# Nanobody substitutions against a peroxiredoxin

Our target is a peroxiredoxin from Actinomycetota.

Target sequence: MSKAAISLTTGLEDAEKVTVAFLVAVGAAEAGRETLMFLTKEAVRLAVEGFPRAVACDGCPPLSDLMDRYAAAGGRYIACGVCVKAKAIDAATLLPNAEVAGTVQLWEWIGDEGATTFSF

Starting nanobody, numbered sequentially along the chain: EVQLVESGGGLVQPGRSLTLSCAASGFTVGNNFMGWYRQAPGKQRELVAAIVGSNIFYADSVKGRFTISRDNAKNSIYLQMNSLRPEDTALYYCAAHPRYRSSELYWGQGTQVTVSS

Here is the predicted structure of the unmutated complex.
Amino acid sequence: MSKAAISLTTGLEDAEKVTVAFLVAVGAAEAGRETLMFLTKEAVRLAVEGFPRAVACDGCPPLSDLMDRYAAAGGRYIACGVCVKAKAIDAATLLPNAEVAGTVQLWEWIGDEGATTFSF
Amino acid sequence: EVQLVESGGGLVQPGRSLTLSCAASGFTVGNNFMGWYRQAPGKQRELVAAIVGSNIFYADSVKGRFTISRDNAKNSIYLQMNSLRPEDTALYYCAAHPRYRSSELYWGQGTQVTVSS
């Protein structure tokens, strides 16, 4: 079963987009795919413990529940290092399944087999 | 019991400044999520600014004009609003999510900010 890579550039400013991106990522991870969310721009704040609590929309499942399911299914994050630095994010506050890295590490993770990709 | 009490709203002319305050009780602000939201008539409530630990978020519409801050000694957060515009007119809410009370975001009653000539 191929890997899944989900690119997300939007964070606290669009709760519906974030929720949909996590529904896709959870679906991939729970189906048994190795799954990575590549977080850039405002989305890097979603890897900071506490900030996802701001994500709410009518009819949306709680983002914290989706993130718990994602972690339990072995899902991981790469928070773009350029973005983390630009936004003065304290890397010590990141979630356990998140790492600060760049596109080199993203392509190493994808490897030779490739990945099914989604962009949000 | 978690309580959030906002203050500092009022009527001001465009280009002026206001500082909103939110005093928290029932939990320690500390490193917990705290945020300022606003709701204009007929619009959805939107996140304006948020702080968790040393990490800060601003909505694009307020970047460079608004500043969120935290004073742990007073168990409070603040929103300094500079260069106010008529489109900033809204009811402003303080919100909190104490880390170990995972099911809900707690809200204050709100404080009205009106920017008008």

Every structure and binding effect here is a computer prediction, not a measurement.

## A to H at position 50

We begin in CDR2, where A50 grazes target F51. Once histidine goes in, the predicted interaction is severely undermined. No reliable pose emerges, perhaps because the ring lacks room.

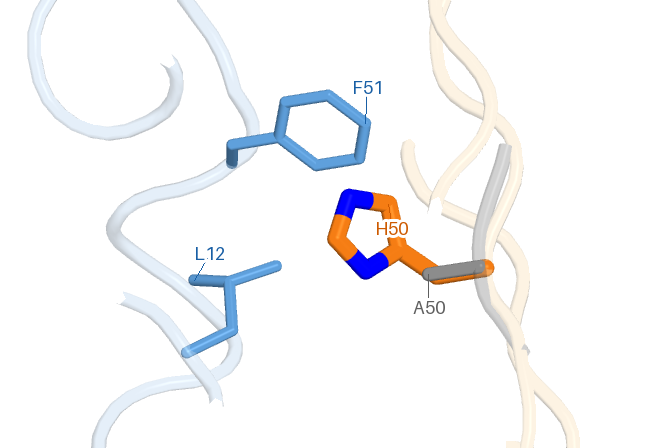
A to H at 50, overlaid on the earlier pose, with the old side chain gray, the new orange, and target L12 and F51 blue. Only one of the repeated predictions is pictured each time, with dashes for its possible hydrogen bonds; some don't hold up in repeat predictions, and the text doesn't count them.

## V to A at position 52

Binder V52 rests against target G50 and F51. After this substitution, we expect a loss in affinity relative to the baseline. The pose is uncertain; alanine probably covers too little of that patch.

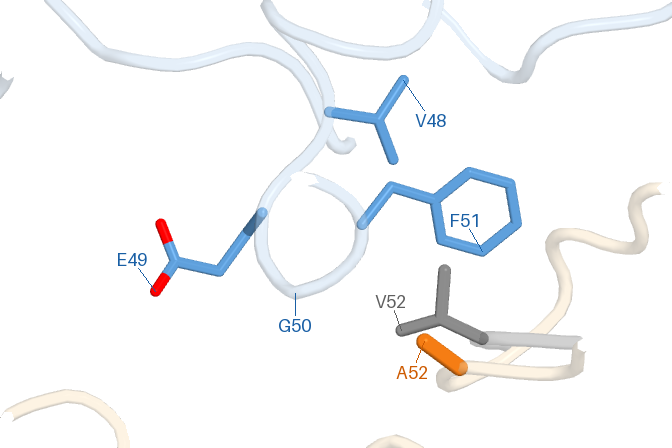
V to A at 52, with target G50 and F51.

## N to I at position 55, S to Y at 102

Binder N55 touches target V48 and F51 and hydrogen-bonds to T93 and the D90 backbone. Binder S102 brushes target R53. Checked in silico, this mutant looks like a major downgrade. It has no dependable pose. Isoleucine's side chain cannot hydrogen-bond, but either substitution could be responsible.

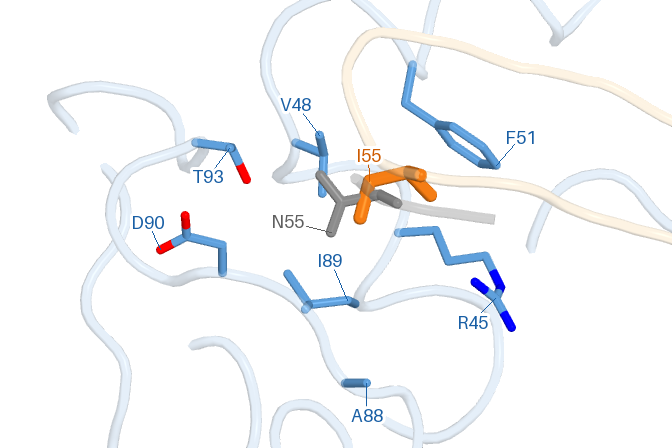
N to I at 55, with target V48, F51, D90 and T93.

## F to N at position 33, I to L at 56

In CDR1, F33 lies against target F51 and A54, while binder I56 hydrogen-bonds through its backbone to target R45. Once both change, modelled binding is greatly weakened. Placement becomes unreliable, plausibly through lost hydrophobic contact at 33.

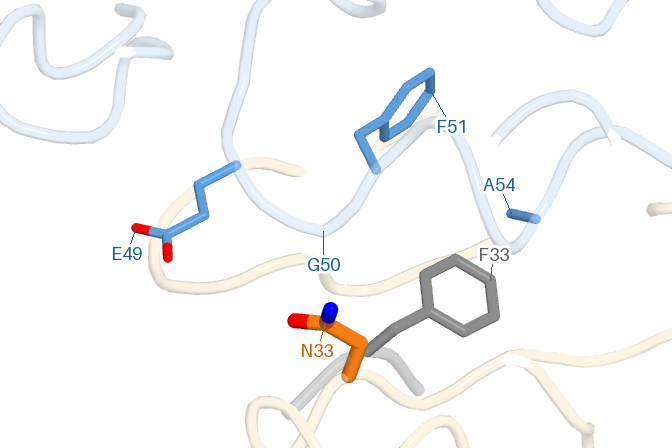
F to N at 33, with target F51 and A54.

## F to L at position 57

Binder F57 nestles among target L12, E42, R45 and F51. With leucine, we expect a large loss in affinity. No convincing pose remains, suggesting that this site needs a broad, flat ring as well as hydrophobicity.

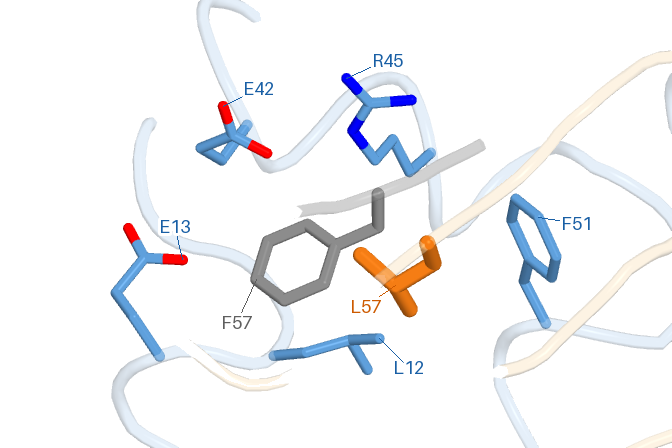
F to L at 57, with target L12, E42, R45 and F51.

## I to V at position 56, F to Y at 57

Both binder residues meet target R45, I56 by its backbone and F57 by its ring. In silico, the pair looks like an upgrade, and it becomes our baseline. V56 keeps the backbone bond, and Y57 touches target L12, R45 and F51, though not E42. Binder N55 loses target V48. These contacts don't explain the gain.

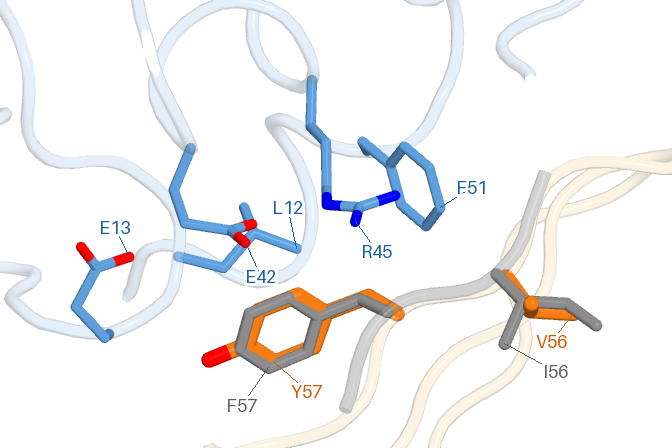
I to V at 56 and F to Y at 57, with target L12, R45 and F51.

## F to P at position 33, S to T at 54, Y to R at 57

Binder F33 now covers target G50, F51 and A54; S54 skims target D90; and Y57 fills the site beside target L12. Once all three change, the predicted interaction is badly undermined. The pose is unresolved, possibly because two packing rings disappear.

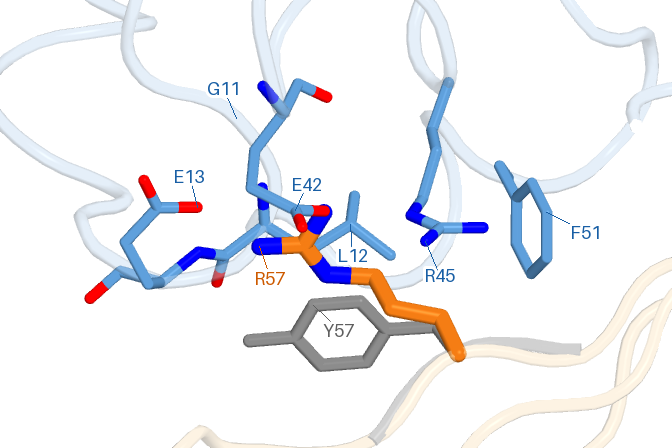
Y to R at 57, overlaid on the earlier pose, with target L12, R45 and F51.

## A to V at position 50, V to T at 52, L to E at 105

Binder A50 and V52 both touch target F51, and L105 grazes target R53. After these substitutions, we expect roughly equal affinity, so the baseline stays. V50 and T52 preserve the packing, threonine presumably by mimicking valine's shape, while E105 has no steady partner. Contacts gained and lost elsewhere may cancel.

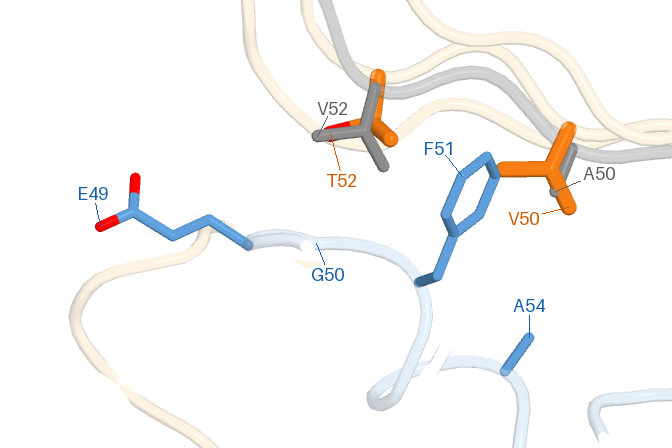
A to V at 50 and V to T at 52, with target G50 and F51.

## N to S at position 55, Y to A at 57, L to I at 105

Binder N55 bonds to target D90 and T93, Y57 leans on target L12, R45 and F51, and L105 brushes target R53. Computationally, this is a steep downgrade. There is no trustworthy pose, and the missing ring is my main suspect.

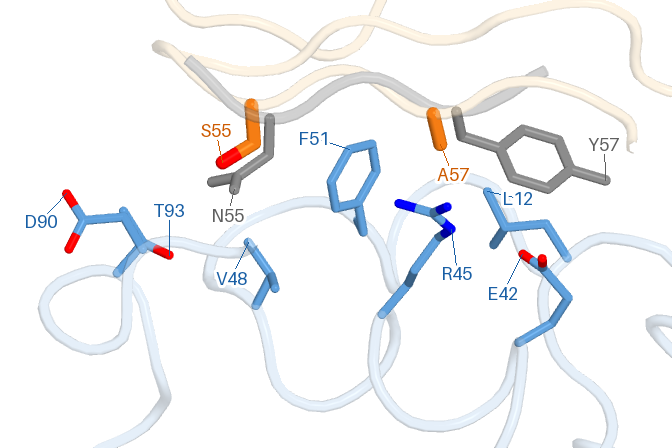
N to S at 55 and Y to A at 57, with target R45, F51 and T93.

## F to N at position 33, S to K at 54, Y to I at 57

Binder F33 and Y57 share target F51, and S54 lightly touches target D90. Once these are replaced, modelled binding falls sharply. The nanobody cannot be placed reliably, again perhaps for want of hydrophobic packing.

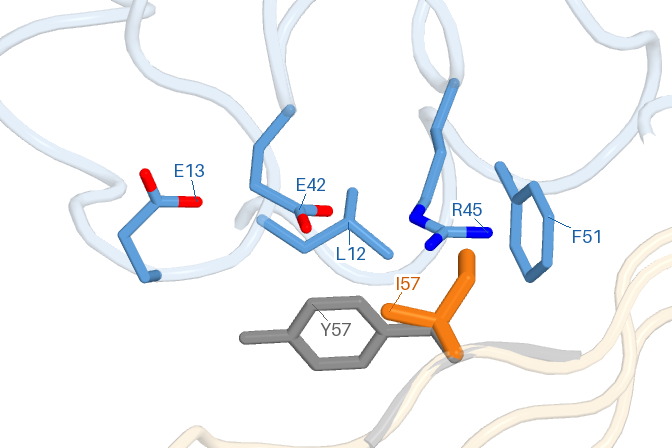
Y to I at 57, overlaid on the earlier pose, with target L12, R45 and F51.

## V to I at position 29, G to S at 30, V to I at 56

Binder V29 and G30 make no lasting contact; V56 bonds to target R45. We predict parity in affinity for this mutant, and keep the baseline. I29 and S30 remain unengaged, and I56 retains the bond, probably because it uses the backbone.

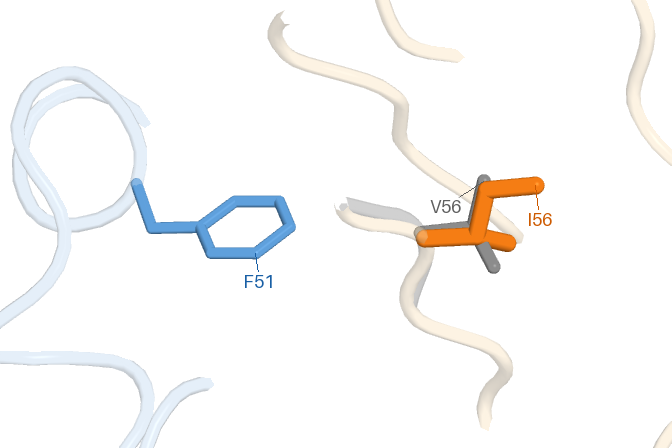
V to I at 56, with target F51.

## F to E at position 33, V to W at 56

Binder F33 covers target G50, F51 and A54, and the V56 backbone holds target R45. Checked in silico, the mutant looks far worse. No clear pose emerges. Charge against a nonpolar patch, or tryptophan's bulk, could explain it.

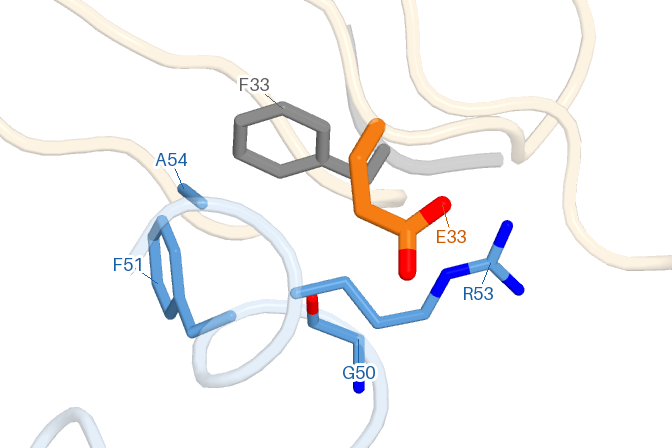
F to E at 33, with target G50, F51 and A54.

## N to R at position 55, L to K at 105

Binder N55 bonds to target D90 and T93, while L105 just reaches target R53. Once both become positive, the predicted interaction is strongly undermined. The pose is doubtful; arginine may be too long, and lysine may repel target R53.

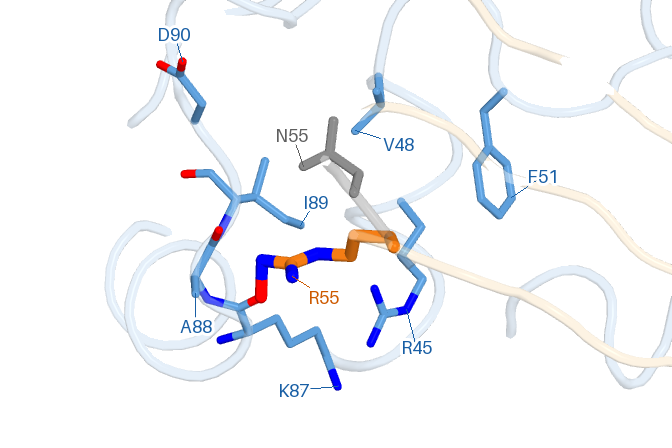
N to R at 55, with target V48, F51 and D90.

## H to D at position 97

In CDR3, H97 touches and hydrogen-bonds to target R53. After this substitution, we expect a gain in affinity, and the mutant becomes the baseline. D97 keeps the packing and forms a salt bridge with that arginine, which also bonds to the binder's S102 backbone. Complementary charge is the likely reason.

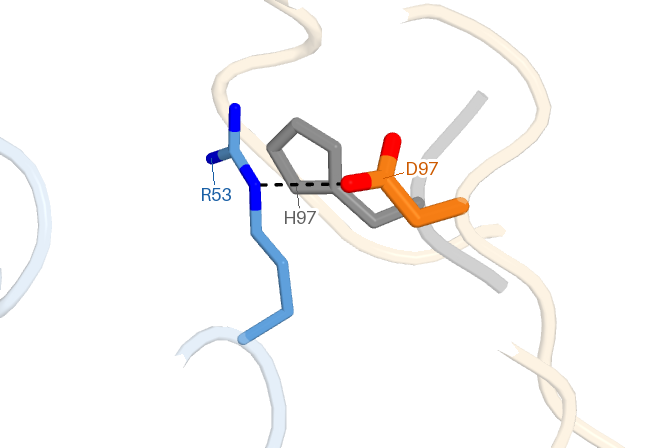
H to D at 97, with target R53.

## F to M at position 33, V to E at 52, S to T at 102

Binder F33 and V52 share target G50 and F51, and S102 bonds to target R53. In silico, this looks like a large downgrade. We get no credible pose, possibly because burying glutamate at 52 is costly.

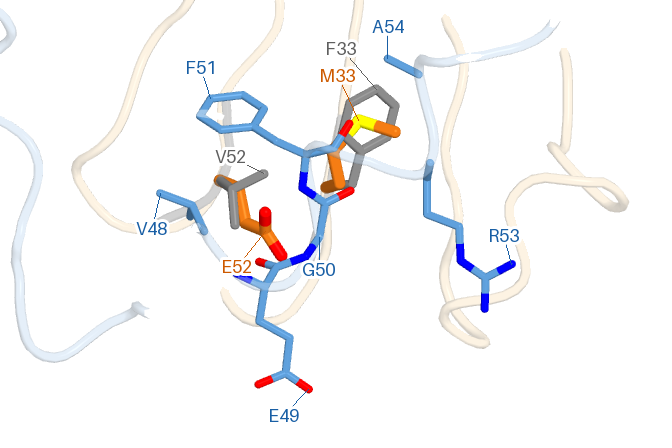
V to E at 52 and F to M at 33, overlaid on the earlier pose, with target G50, F51 and A54.

## Y to F at position 57

In this baseline, Y57 contacts target L12, E42, R45 and F51. Once its hydroxyl is removed, the predicted interaction weakens, so tyrosine stays. F57 loses target E42, suggesting that the hydroxyl usefully extends the ring's reach here.

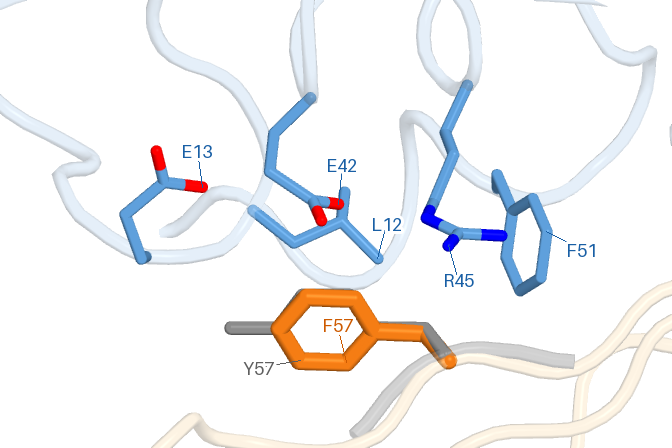
Y to F at 57, with target L12, E42, R45 and F51.

## F to L at position 33, V to I at 56, Y to D at 100

Binder F33 covers target G50, F51 and A54; V56 bonds to target R45; and Y100 touches target E49. After these substitutions, we expect higher affinity, and all three carry forward.

L33 meets target F51, R53 and A54, I56 keeps its bond, and D100 has no steady contact. Binder R99 regains a salt bridge to target E49, while in the framework Y37 bonds to the target's A54 backbone and W107 reaches target A56. Binder A50 loses target F51. The nanobody may be seating better, but we cannot credit any one substitution.

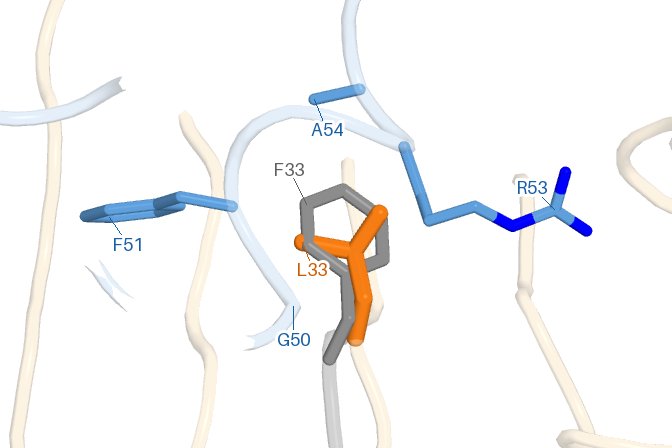
F to L at 33, with target F51, R53 and A54.

## N to S at position 55, D to Q at 97

Binder N55 touches target V48 and F51 and bonds to T93; binder D97 pairs with target R53. Checked in silico, this looks like a downgrade, so the baseline holds. S55 keeps only target F51, and Q97 trades the salt bridge for a hydrogen bond. Either loss could matter.

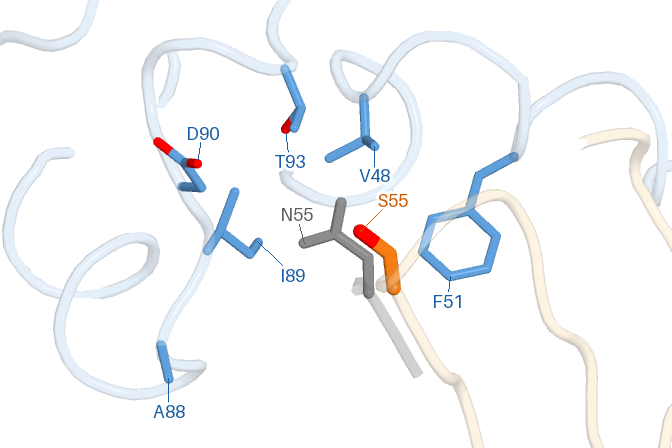
N to S at 55, with target V48, F51 and T93.

## The resulting design

Our best design combines F to L at position 33, F to Y at 57, H to D at 97 and Y to D at 100, with 56 back at isoleucine. Its interface is confidently modelled, and its predicted binding is far better than the start's.

Final sequence: EVQLVESGGGLVQPGRSLTLSCAASGFTVGNNLMGWYRQAPGKQRELVAAIVGSNIYYADSVKGRFTISRDNAKNSIYLQMNSLRPEDTALYYCAADPRDRSSELYWGQGTQVTVSS

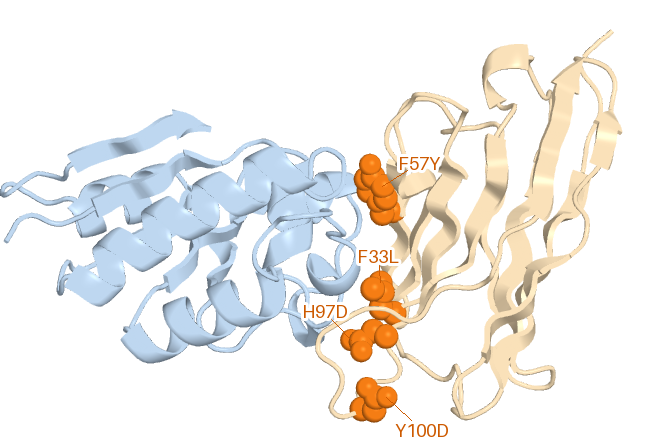
The final complex, with the target pale blue, the binder pale orange, and side chains differing from the start as orange spheres.

So what does this target want? The predictions favor close packing around target F51. On the binder, that means an aromatic at 57, preferably tyrosine; valine or similarly shaped threonine at 52; something small at 50; and leucine or phenylalanine at 33. They also favor aspartate at 97 facing target R53, and the best design keeps R99 facing target E49 and N55 bonded to target T93. The evidence at 33 and 55 is less direct, since neither changes alone.

The predictions argue against losing the ring at 57, putting histidine at 50 or shrinking 52 and, more tentatively, against placing charged side chains on the nonpolar patch around target F51.